Exploring a nanobody interface with a TusA-related sulfurtransferase

The target is a TusA-related sulfurtransferase from Bacillota, or possibly one domain of it. The site is a surface made largely of strands and loops, where hydrophobic side chains lie among charged ones.

Target sequence: MKTVDCLGDMCPIPIIKTRKALKKTEPGETIKVITDHSCVLEAIKSNFKKCNITHEEVINGIWEISITKN

The binder is a 120-residue nanobody with three variable loops, CDR1 to CDR3, on a supporting framework.

Starting sequence: DVQLVESGGGLVQPGGSLRLSCAASGDTSGIRLNGWYRQAPGKQRELVATINHVGRTRYADSVKGRFTISRDNAKNTVYLQMNSLRPEDTAVYYCNALEIGEYSPPRLYWGQGTLVTVSS

Predicted complex (target, then binder):
Amino acid sequence: MKTVDCLGDMCPIPIIKTRKALKKTEPGETIKVITDHSCVLEAIKSNFKKCNITHEEVINGIWEISITKN
Amino acid sequence: DVQLVESGGGLVQPGGSLRLSCAASGDTSGIRLNGWYRQAPGKQRELVATINHVGRTRYADSVKGRFTISRDNAKNTVYLQMNSLRPEDTAVYYCNALEIGEYSPPRLYWGQGTLVTVSS
């Protein structure tokens, strides 16, 4: 499972990194995106609507976004 | 593995200052985020400040303008400078570190805590 380190990245950089990682991802596989910027979750939901997206707050202010390619 | 050791806690009067240190040892190459948290008696642990691997900081509203997190990469040490201390800042302060690897789950390490008491 690939983890995409987006700590410190402002939009749109996390979207660019996520798209690159998804191109290398097999259908049914999950990648994880780690971010400390609150805009990233909504941006990922908007840009990758065809993927199954879940999230959790790993620790206050840090989100782990799980993206499963369909 | 990573070990974290806090130091610098103590008793201080309101309006005073303290500097906390969080020294890291072991393989720190995967550490992408360092943080300070605190827990007052009978309360939940709360965020105080974080600093990520590129130096971006984040603070709880209750400490903005009074506390500063910083990092010395040569010493593998993270600091919390606490100024204008108030009785409500009394707590056990914990540092942590978040390890992120490309093909492993994120891992969170905690220090043992250091007590800060702000009392007149």

Numbering runs sequentially along each chain, with no antibody scheme. Every structure here is computed, and every gain, loss or tie is an estimate rather than a measurement. Mutations are always in the nanobody, and each variant is built on and compared with the working design, the best one so far.

At the start, the nanobody's Tyr37, Leu108 and Trp110 gather around target Ile59, while its Leu33 meets target Ile62 and its Ile100 lies against target Leu7 and Ile34. Nanobody Arg32 and Glu102 form salt bridges with target Asp5 and Lys2, respectively.

The first variant is p.Val54Arg + p.Pro106Val. Val54 in CDR2 only grazes target Gly8, and Pro106 in CDR3 brushes target Ile34 and Glu64. The pair ranks better and becomes the working design. Arg54 forms a salt bridge with target Asp9, despite the like charge of target Lys17 nearby, and Val106 settles against target Ile34. Both the charge pairing and the hydrophobic contact plausibly help, but their contributions cannot be separated.

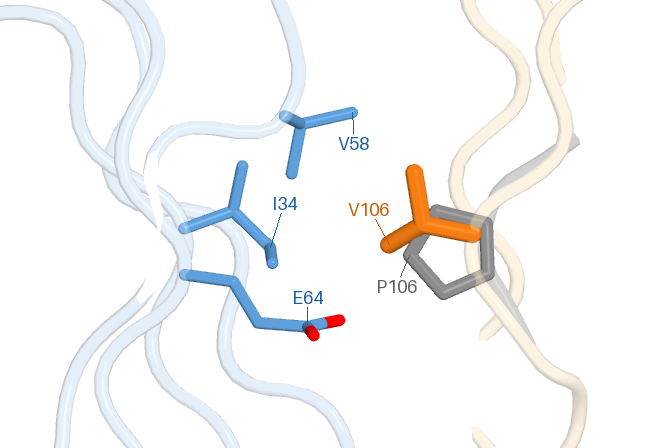
The p.Pro106Val mutation, with the old side chain in gray, the new one in orange and target Ile34, Val58 and Glu64 in blue. The close-ups each come from a single predicted structure, whose polar contacts are dashed; the text counts only contacts that most of the models share.

Next comes p.Glu102Tyr in CDR3. Glu102 lies against target Lys2, pairs with its charge, and makes a backbone-to-backbone hydrogen bond with target Thr3. The result is a predicted loss. Tyrosine still meets Lys2, but the salt bridge and backbone bond disappear, as do the contacts of nanobody His53 with target Leu7 and nanobody Tyr103 with target Lys2. The loop seems to sit less securely on the target's first strand.

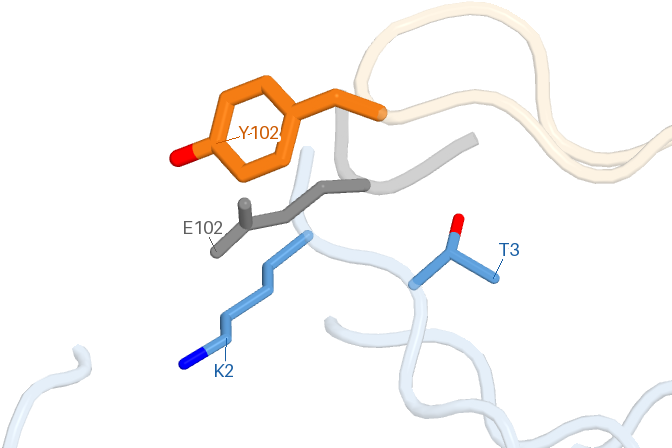
The p.Glu102Tyr mutation with target Lys2 and Thr3.

The mutation p.Leu98Val shortens a CDR3 residue that lightly touches target Leu7, Val58 and Ile62. It ranks worse. Valine merely skims target Ile59, which suggests that leucine's longer reach helps fill the space between these hydrophobic side chains.

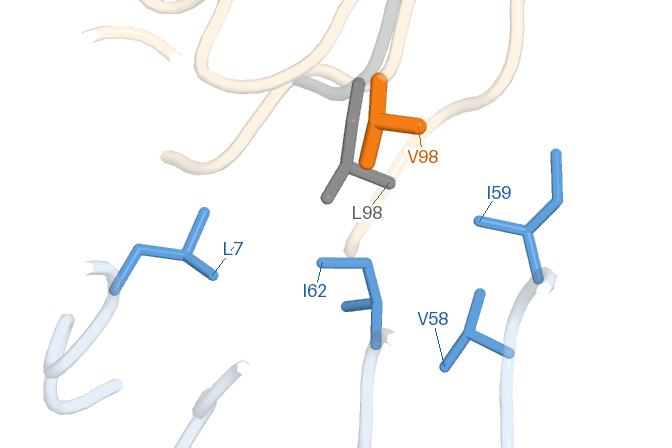
The p.Leu98Val mutation among target Leu7, Val58, Ile59 and Ile62.

At the base of CDR3, p.Asn96Trp replaces an asparagine in faint contact with target Ile59. The modelled interaction gets weaker, even though tryptophan packs against that isoleucine. Its bulky ring may be hard to accommodate among the nanobody residues already clustered there.

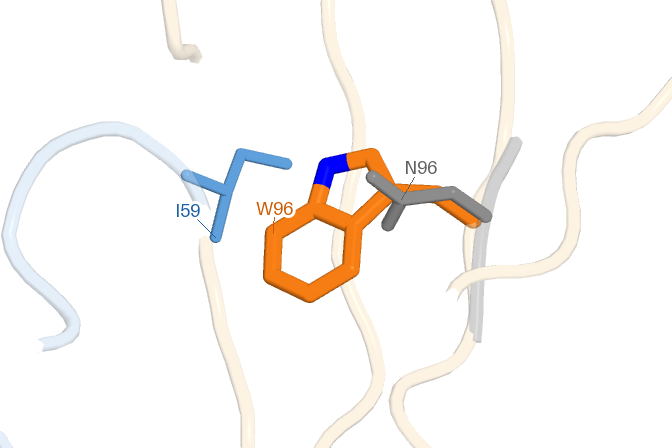
The p.Asn96Trp mutation beside target Ile59.

In CDR1, p.Arg32Ser changes the salt-bridge partner of target Asp5. By the model, this variant is less likely to bind. Serine hydrogen-bonds to Asp5 but cannot balance its charge, a likely cost. Other contacts shift too: nanobody Tyr37 and Ile100 pick up the target's Asn60 backbone and Thr3, respectively, while nanobody Leu47 and His53 let go of target Asn60 and Leu7.

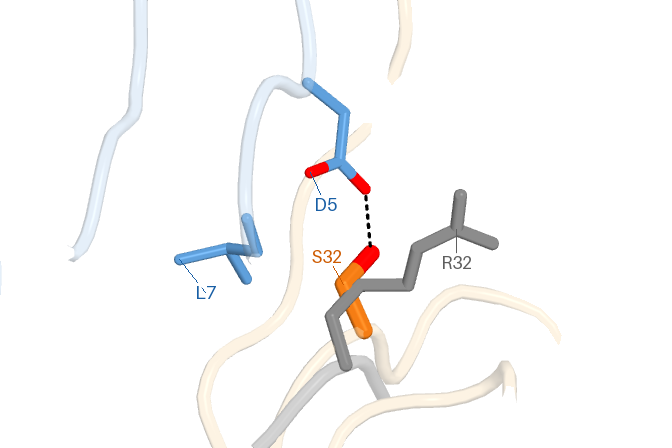
The p.Arg32Ser mutation with target Asp5 and Leu7.

The variant p.His53Asp + p.Ile100Leu alters two residues that rest on target Leu7, one in CDR2 and one in CDR3. Ile100 also contacts target Asp5 and Ile34. Together the mutations rank worse. Asp53 has no stable partner and Leu100 keeps only Asp5 and Ile34, although nanobody Leu98 now packs against target Ile62. Uncovering Leu7 may be the problem, but this variant cannot assign it to either mutation.

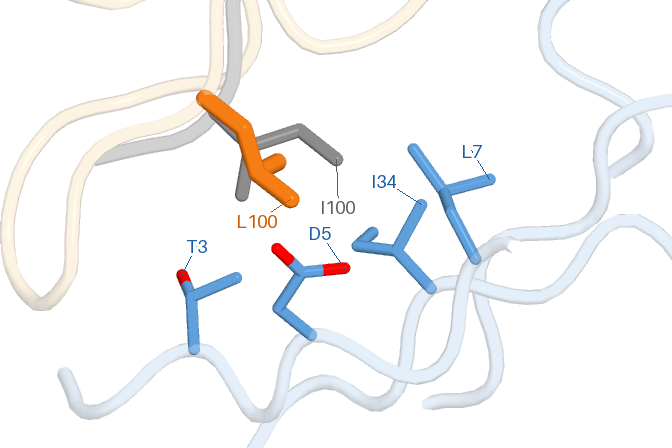
The p.Ile100Leu mutation with target Thr3, Asp5, Leu7 and Ile34.

With p.Gly101Arg, a long charged side chain replaces a CDR3 glycine that just brushes target Thr3. The predicted gain is large, and the mutation joins the working design. Arginine is no more engaged with Thr3, and nanobody Arg58 loses a hydrogen bond to the backbone of target Asp36, so the contacts do not explain the result. Replacing a flexible glycine might steady the loop.

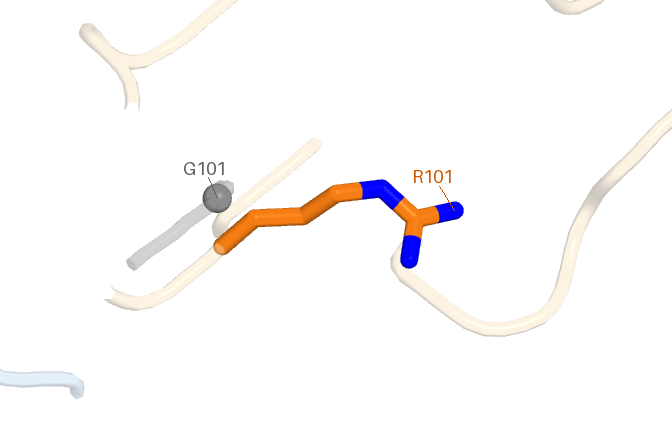
The p.Gly101Arg mutation, with no target residue near enough to draw.

In p.Thr57Leu + p.Ser104Pro, the CDR2 threonine has no lasting target contact, while the CDR3 serine uses its backbone to hydrogen-bond with target Thr3. The modelled interaction weakens. Neither new residue holds the target, and nanobody Glu102 loses its hold on target Lys2 and Thr3. New links appear from nanobody Arg56, Arg101 and Pro105 to target Asp36, Thr3 and Lys32, respectively. Proline, rigid and lacking a backbone NH, may reshape the loop, though its effect is not isolated.

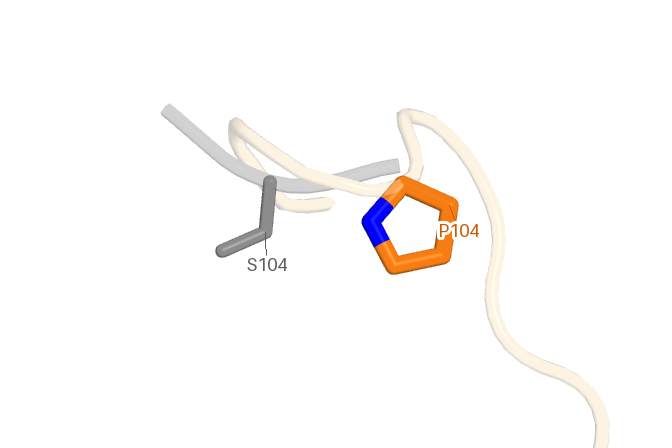
The p.Ser104Pro mutation, with the old binder laid onto the new pose and no target residue close enough to show.

The single mutation p.Ser104Lys revisits that serine and its backbone bond to target Thr3. The ranking is essentially unchanged, so serine stays. Lysine keeps the bond, as one might expect of a contact that does not use the side chain.

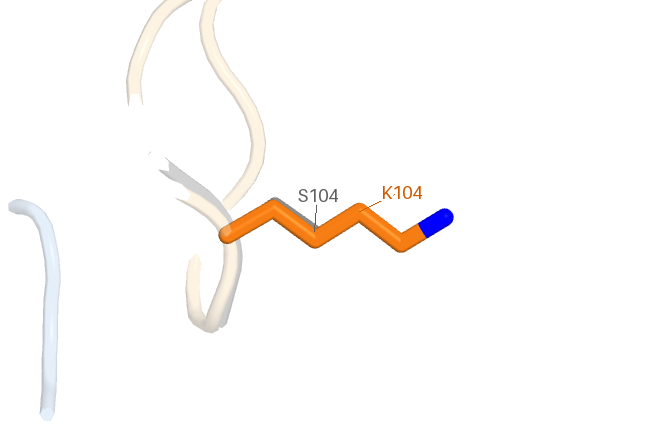
The p.Ser104Lys mutation, with no target residue within drawing range.

Now p.Ile100Leu appears alone, replacing the isoleucine that lies across target Asp5, Leu7 and Ile34. It ranks far worse. Leucine touches the same residues, and nanobody Arg58 even gains packing and a hydrogen bond at target Asp36, so the contacts offer no clear cause. Isoleucine branches closer to the backbone than leucine, and that shape may suit the surface or the loop better.

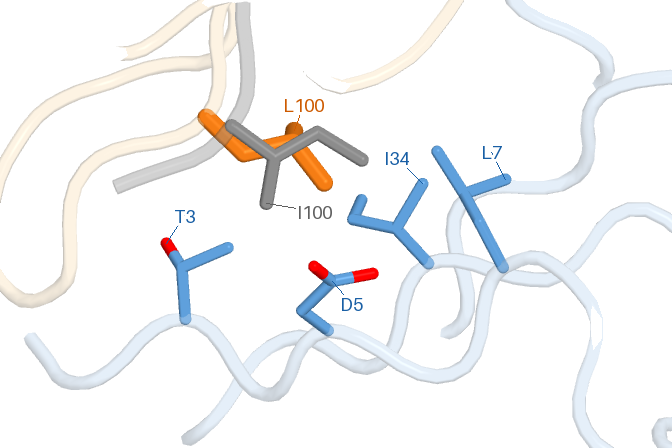
The p.Ile100Leu mutation alongside target Thr3, Asp5, Leu7 and Ile34.

The mutation p.Glu102Tyr returns, now with Arg101 next door. As before, Glu102 has packing and a salt bridge with target Lys2, plus a backbone bond to target Thr3. The variant ranks better and becomes the working design. Tyrosine gives up the salt bridge but lies against Lys2 and, this time, preserves the backbone bond. Arg101 is the only sequence difference from the earlier attempt, so it may hold the loop where an aromatic ring can use lysine's long hydrocarbon stem.

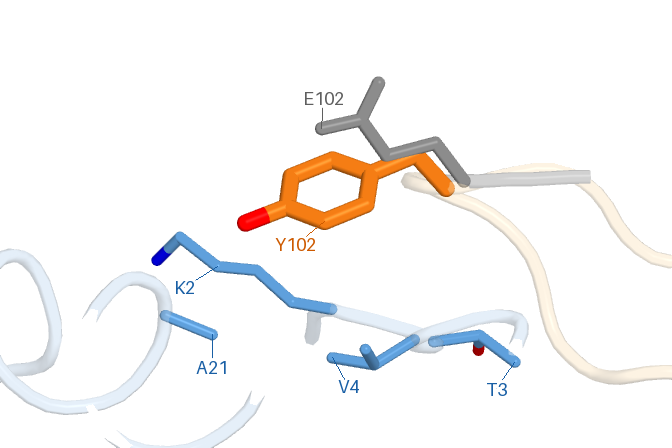
The p.Glu102Tyr mutation with target Lys2, Thr3, Val4 and Ala21.

Further along CDR3, p.Pro105Ser replaces a proline that rests on target Met1. A large predicted loss follows. Serine hardly reaches the methionine, and the proline ring probably supplies both a nonpolar surface and useful stiffness.

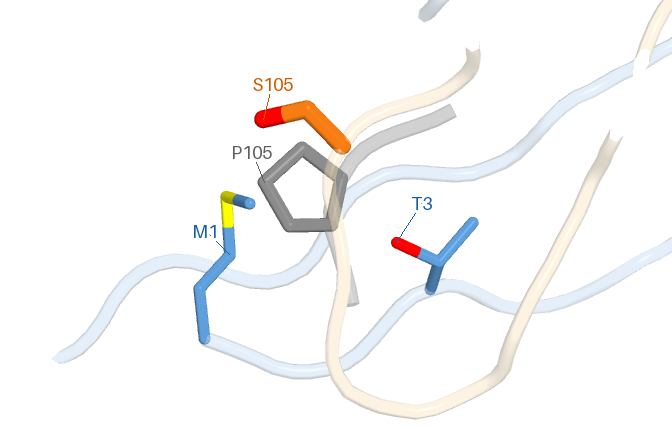
The p.Pro105Ser mutation near target Met1 and Thr3.

Back in CDR1, p.Leu33Met changes the leucine that sits against target Ile62. The model rates this variant less likely to bind. Methionine keeps the contact, leaving the cause uncertain, although its more flexible chain may fit less snugly.

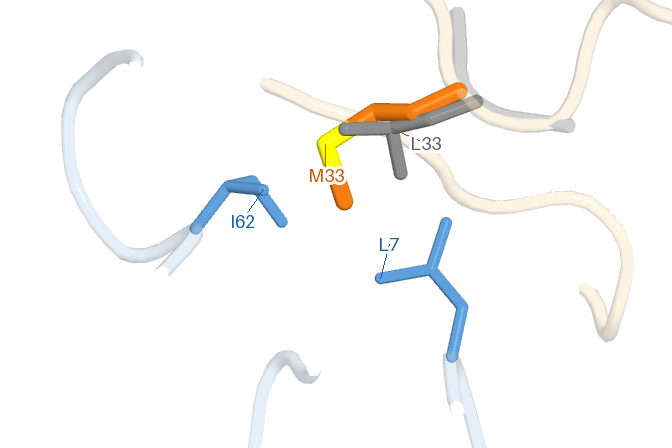
The p.Leu33Met mutation with target Leu7 and Ile62.

Another substitution for the same leucine on target Ile62 is p.Leu33Phe. It ranks about level, and leucine is retained. The ring reaches target Ile59 as well as Ile62, so there appears to be room for a larger hydrophobic group, with no evident reward.

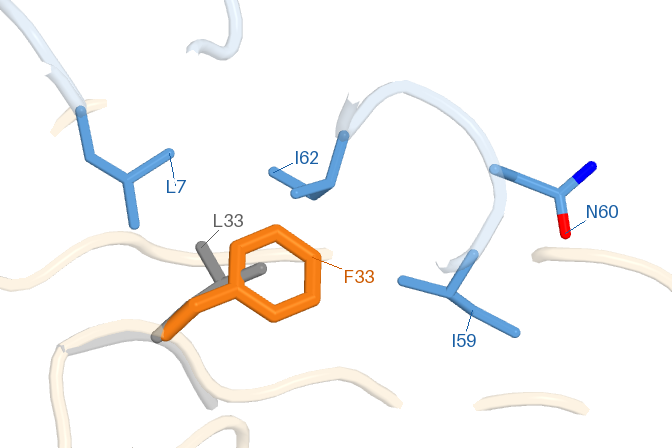
The p.Leu33Phe mutation among target Leu7, Ile59, Asn60 and Ile62.

The mutation p.Leu108Trp enlarges a CDR3 residue packed against target Ile59. The modelled interaction gets much weaker. Tryptophan still meets Ile59, while nanobody Arg56 gains a hydrogen bond to the target's Asp36 backbone and nanobody Ile100 gains contact with target Thr3. These shifts could mean that the big ring nudges the binder out of a better fit.

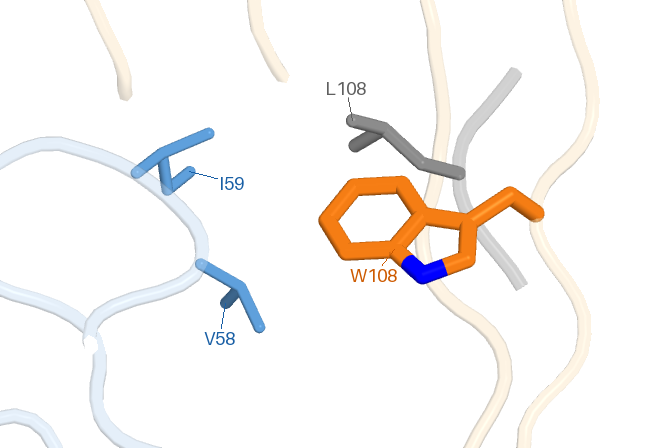
The p.Leu108Trp mutation beside target Val58 and Ile59.

With p.Ile100Val, the residue spanning target Asp5, Leu7 and Ile34 is trimmed by one carbon. The predicted loss is large. Valine retains Asp5 but reaches neither hydrophobic partner. Taken with the leucine result, this suggests that the position needs both the length and the branching of isoleucine.

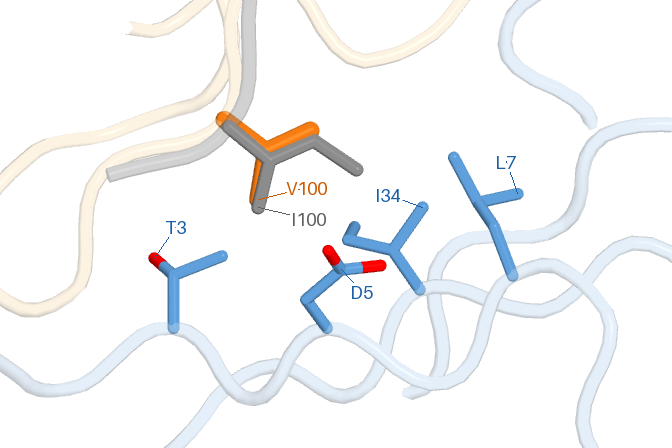
The p.Ile100Val mutation with target Thr3, Asp5, Leu7 and Ile34.

In CDR2, p.Arg58Tyr replaces an arginine that, in the current working design, again hydrogen-bonds to the backbone of target Asp36. There is no appreciable predicted change, and arginine stays. Tyrosine finds no consistent partner, implying that the bond contributes little.

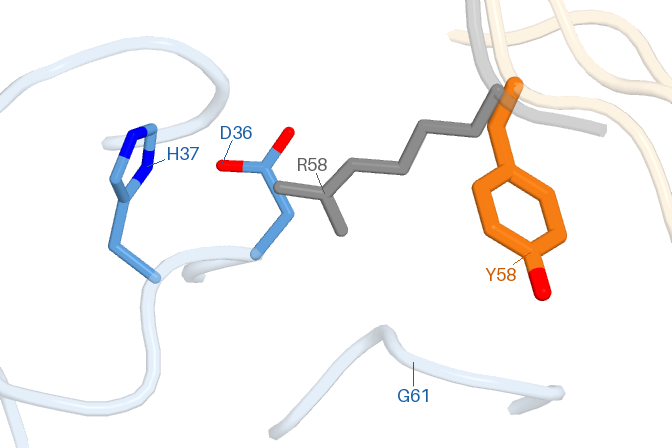
The p.Arg58Tyr mutation near target Asp36, His37 and Gly61.

The mutation p.Asn96Gly removes the side chain that lightly brushes target Ile59. It ranks worse. Glycine makes no steady contact, and nanobody His53 comes away from target Leu7. Since tryptophan also brings a predicted loss here, a modest side chain may best support the base of CDR3.

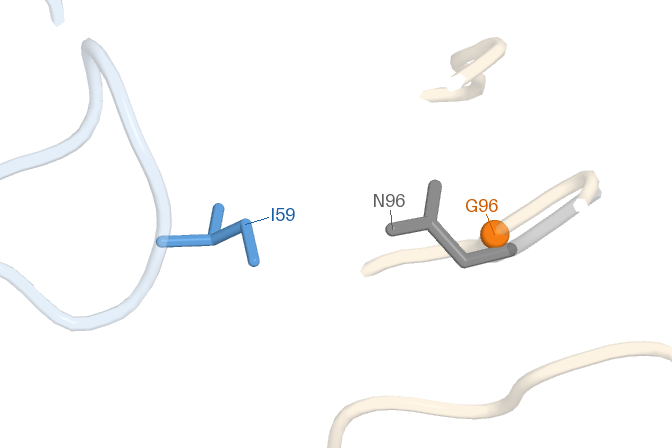
The p.Asn96Gly mutation next to target Ile59.

With p.Ser104Tyr, an aromatic residue replaces the serine whose backbone bonds to target Thr3. The prediction holds about steady, and the mutation is not kept. Like lysine, tyrosine preserves the bond, reinforcing the idea that the backbone matters more here than the side chain.

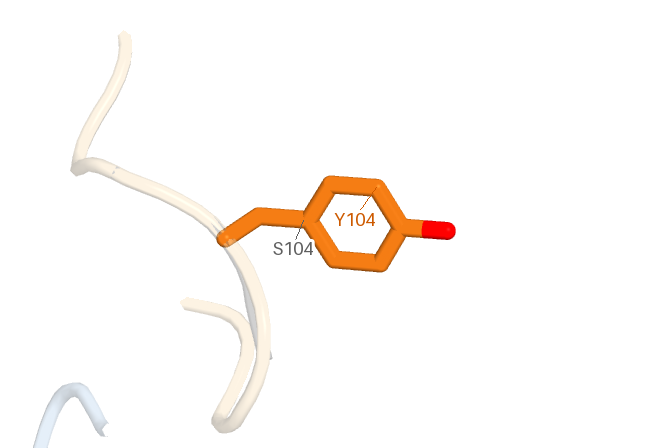
The p.Ser104Tyr mutation, with no target residue close enough to appear.

The best design overall carries p.Val54Arg + p.Gly101Arg + p.Glu102Tyr + p.Pro106Val. It ranks far better than the start, and its interface is predicted with confidence.

Final sequence: DVQLVESGGGLVQPGGSLRLSCAASGDTSGIRLNGWYRQAPGKQRELVATINHRGRTRYADSVKGRFTISRDNAKNTVYLQMNSLRPEDTAVYYCNALEIRYYSPVRLYWGQGTLVTVSS

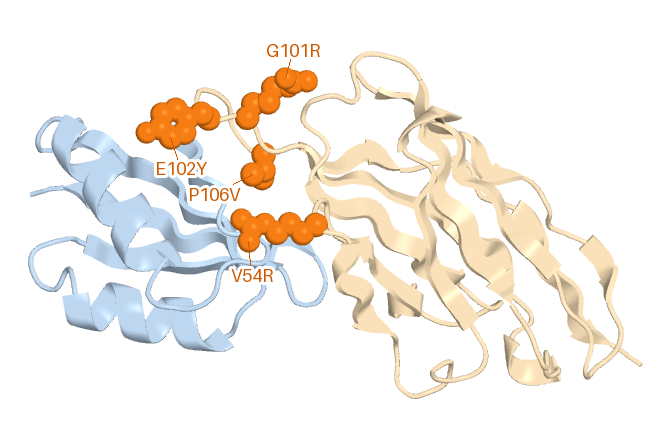
The final complex, with the target in pale blue, the binder in pale orange and the side chains that differ from the start as orange spheres.

For this target, the predictions favor closely fitted hydrophobic side chains. Target Leu7 and Ile34 are best served by binder Ile100, with His53 and Val106 alongside and Leu98 close by. Target Ile59 is covered by binder Leu108, Tyr37 and Trp110, though the last two are untested. Target Ile62 takes leucine or phenylalanine at binder position 33, and target Met1 favors binder Pro105.

Among the polar contacts, the model favors binder Arg32 opposite target Asp5. Binder Arg54 pairs with target Asp9, though it is tested only together with Val106. Binder positions 102 and 104 hold target Thr3 through their backbones, and tyrosine at 102 is favored against target Lys2 once Arg101 is present. Binder positions 58 and 104 allow some side-chain variety.

The predictions argue against leucine or valine at binder position 100, tryptophan at 96 or 108, glycine at 96 or 101, methionine at 33, valine at 98, serine at 32 or 105, and probably proline at 104. On this surface, fit and a well-placed CDR3 backbone appear to matter more than added bulk.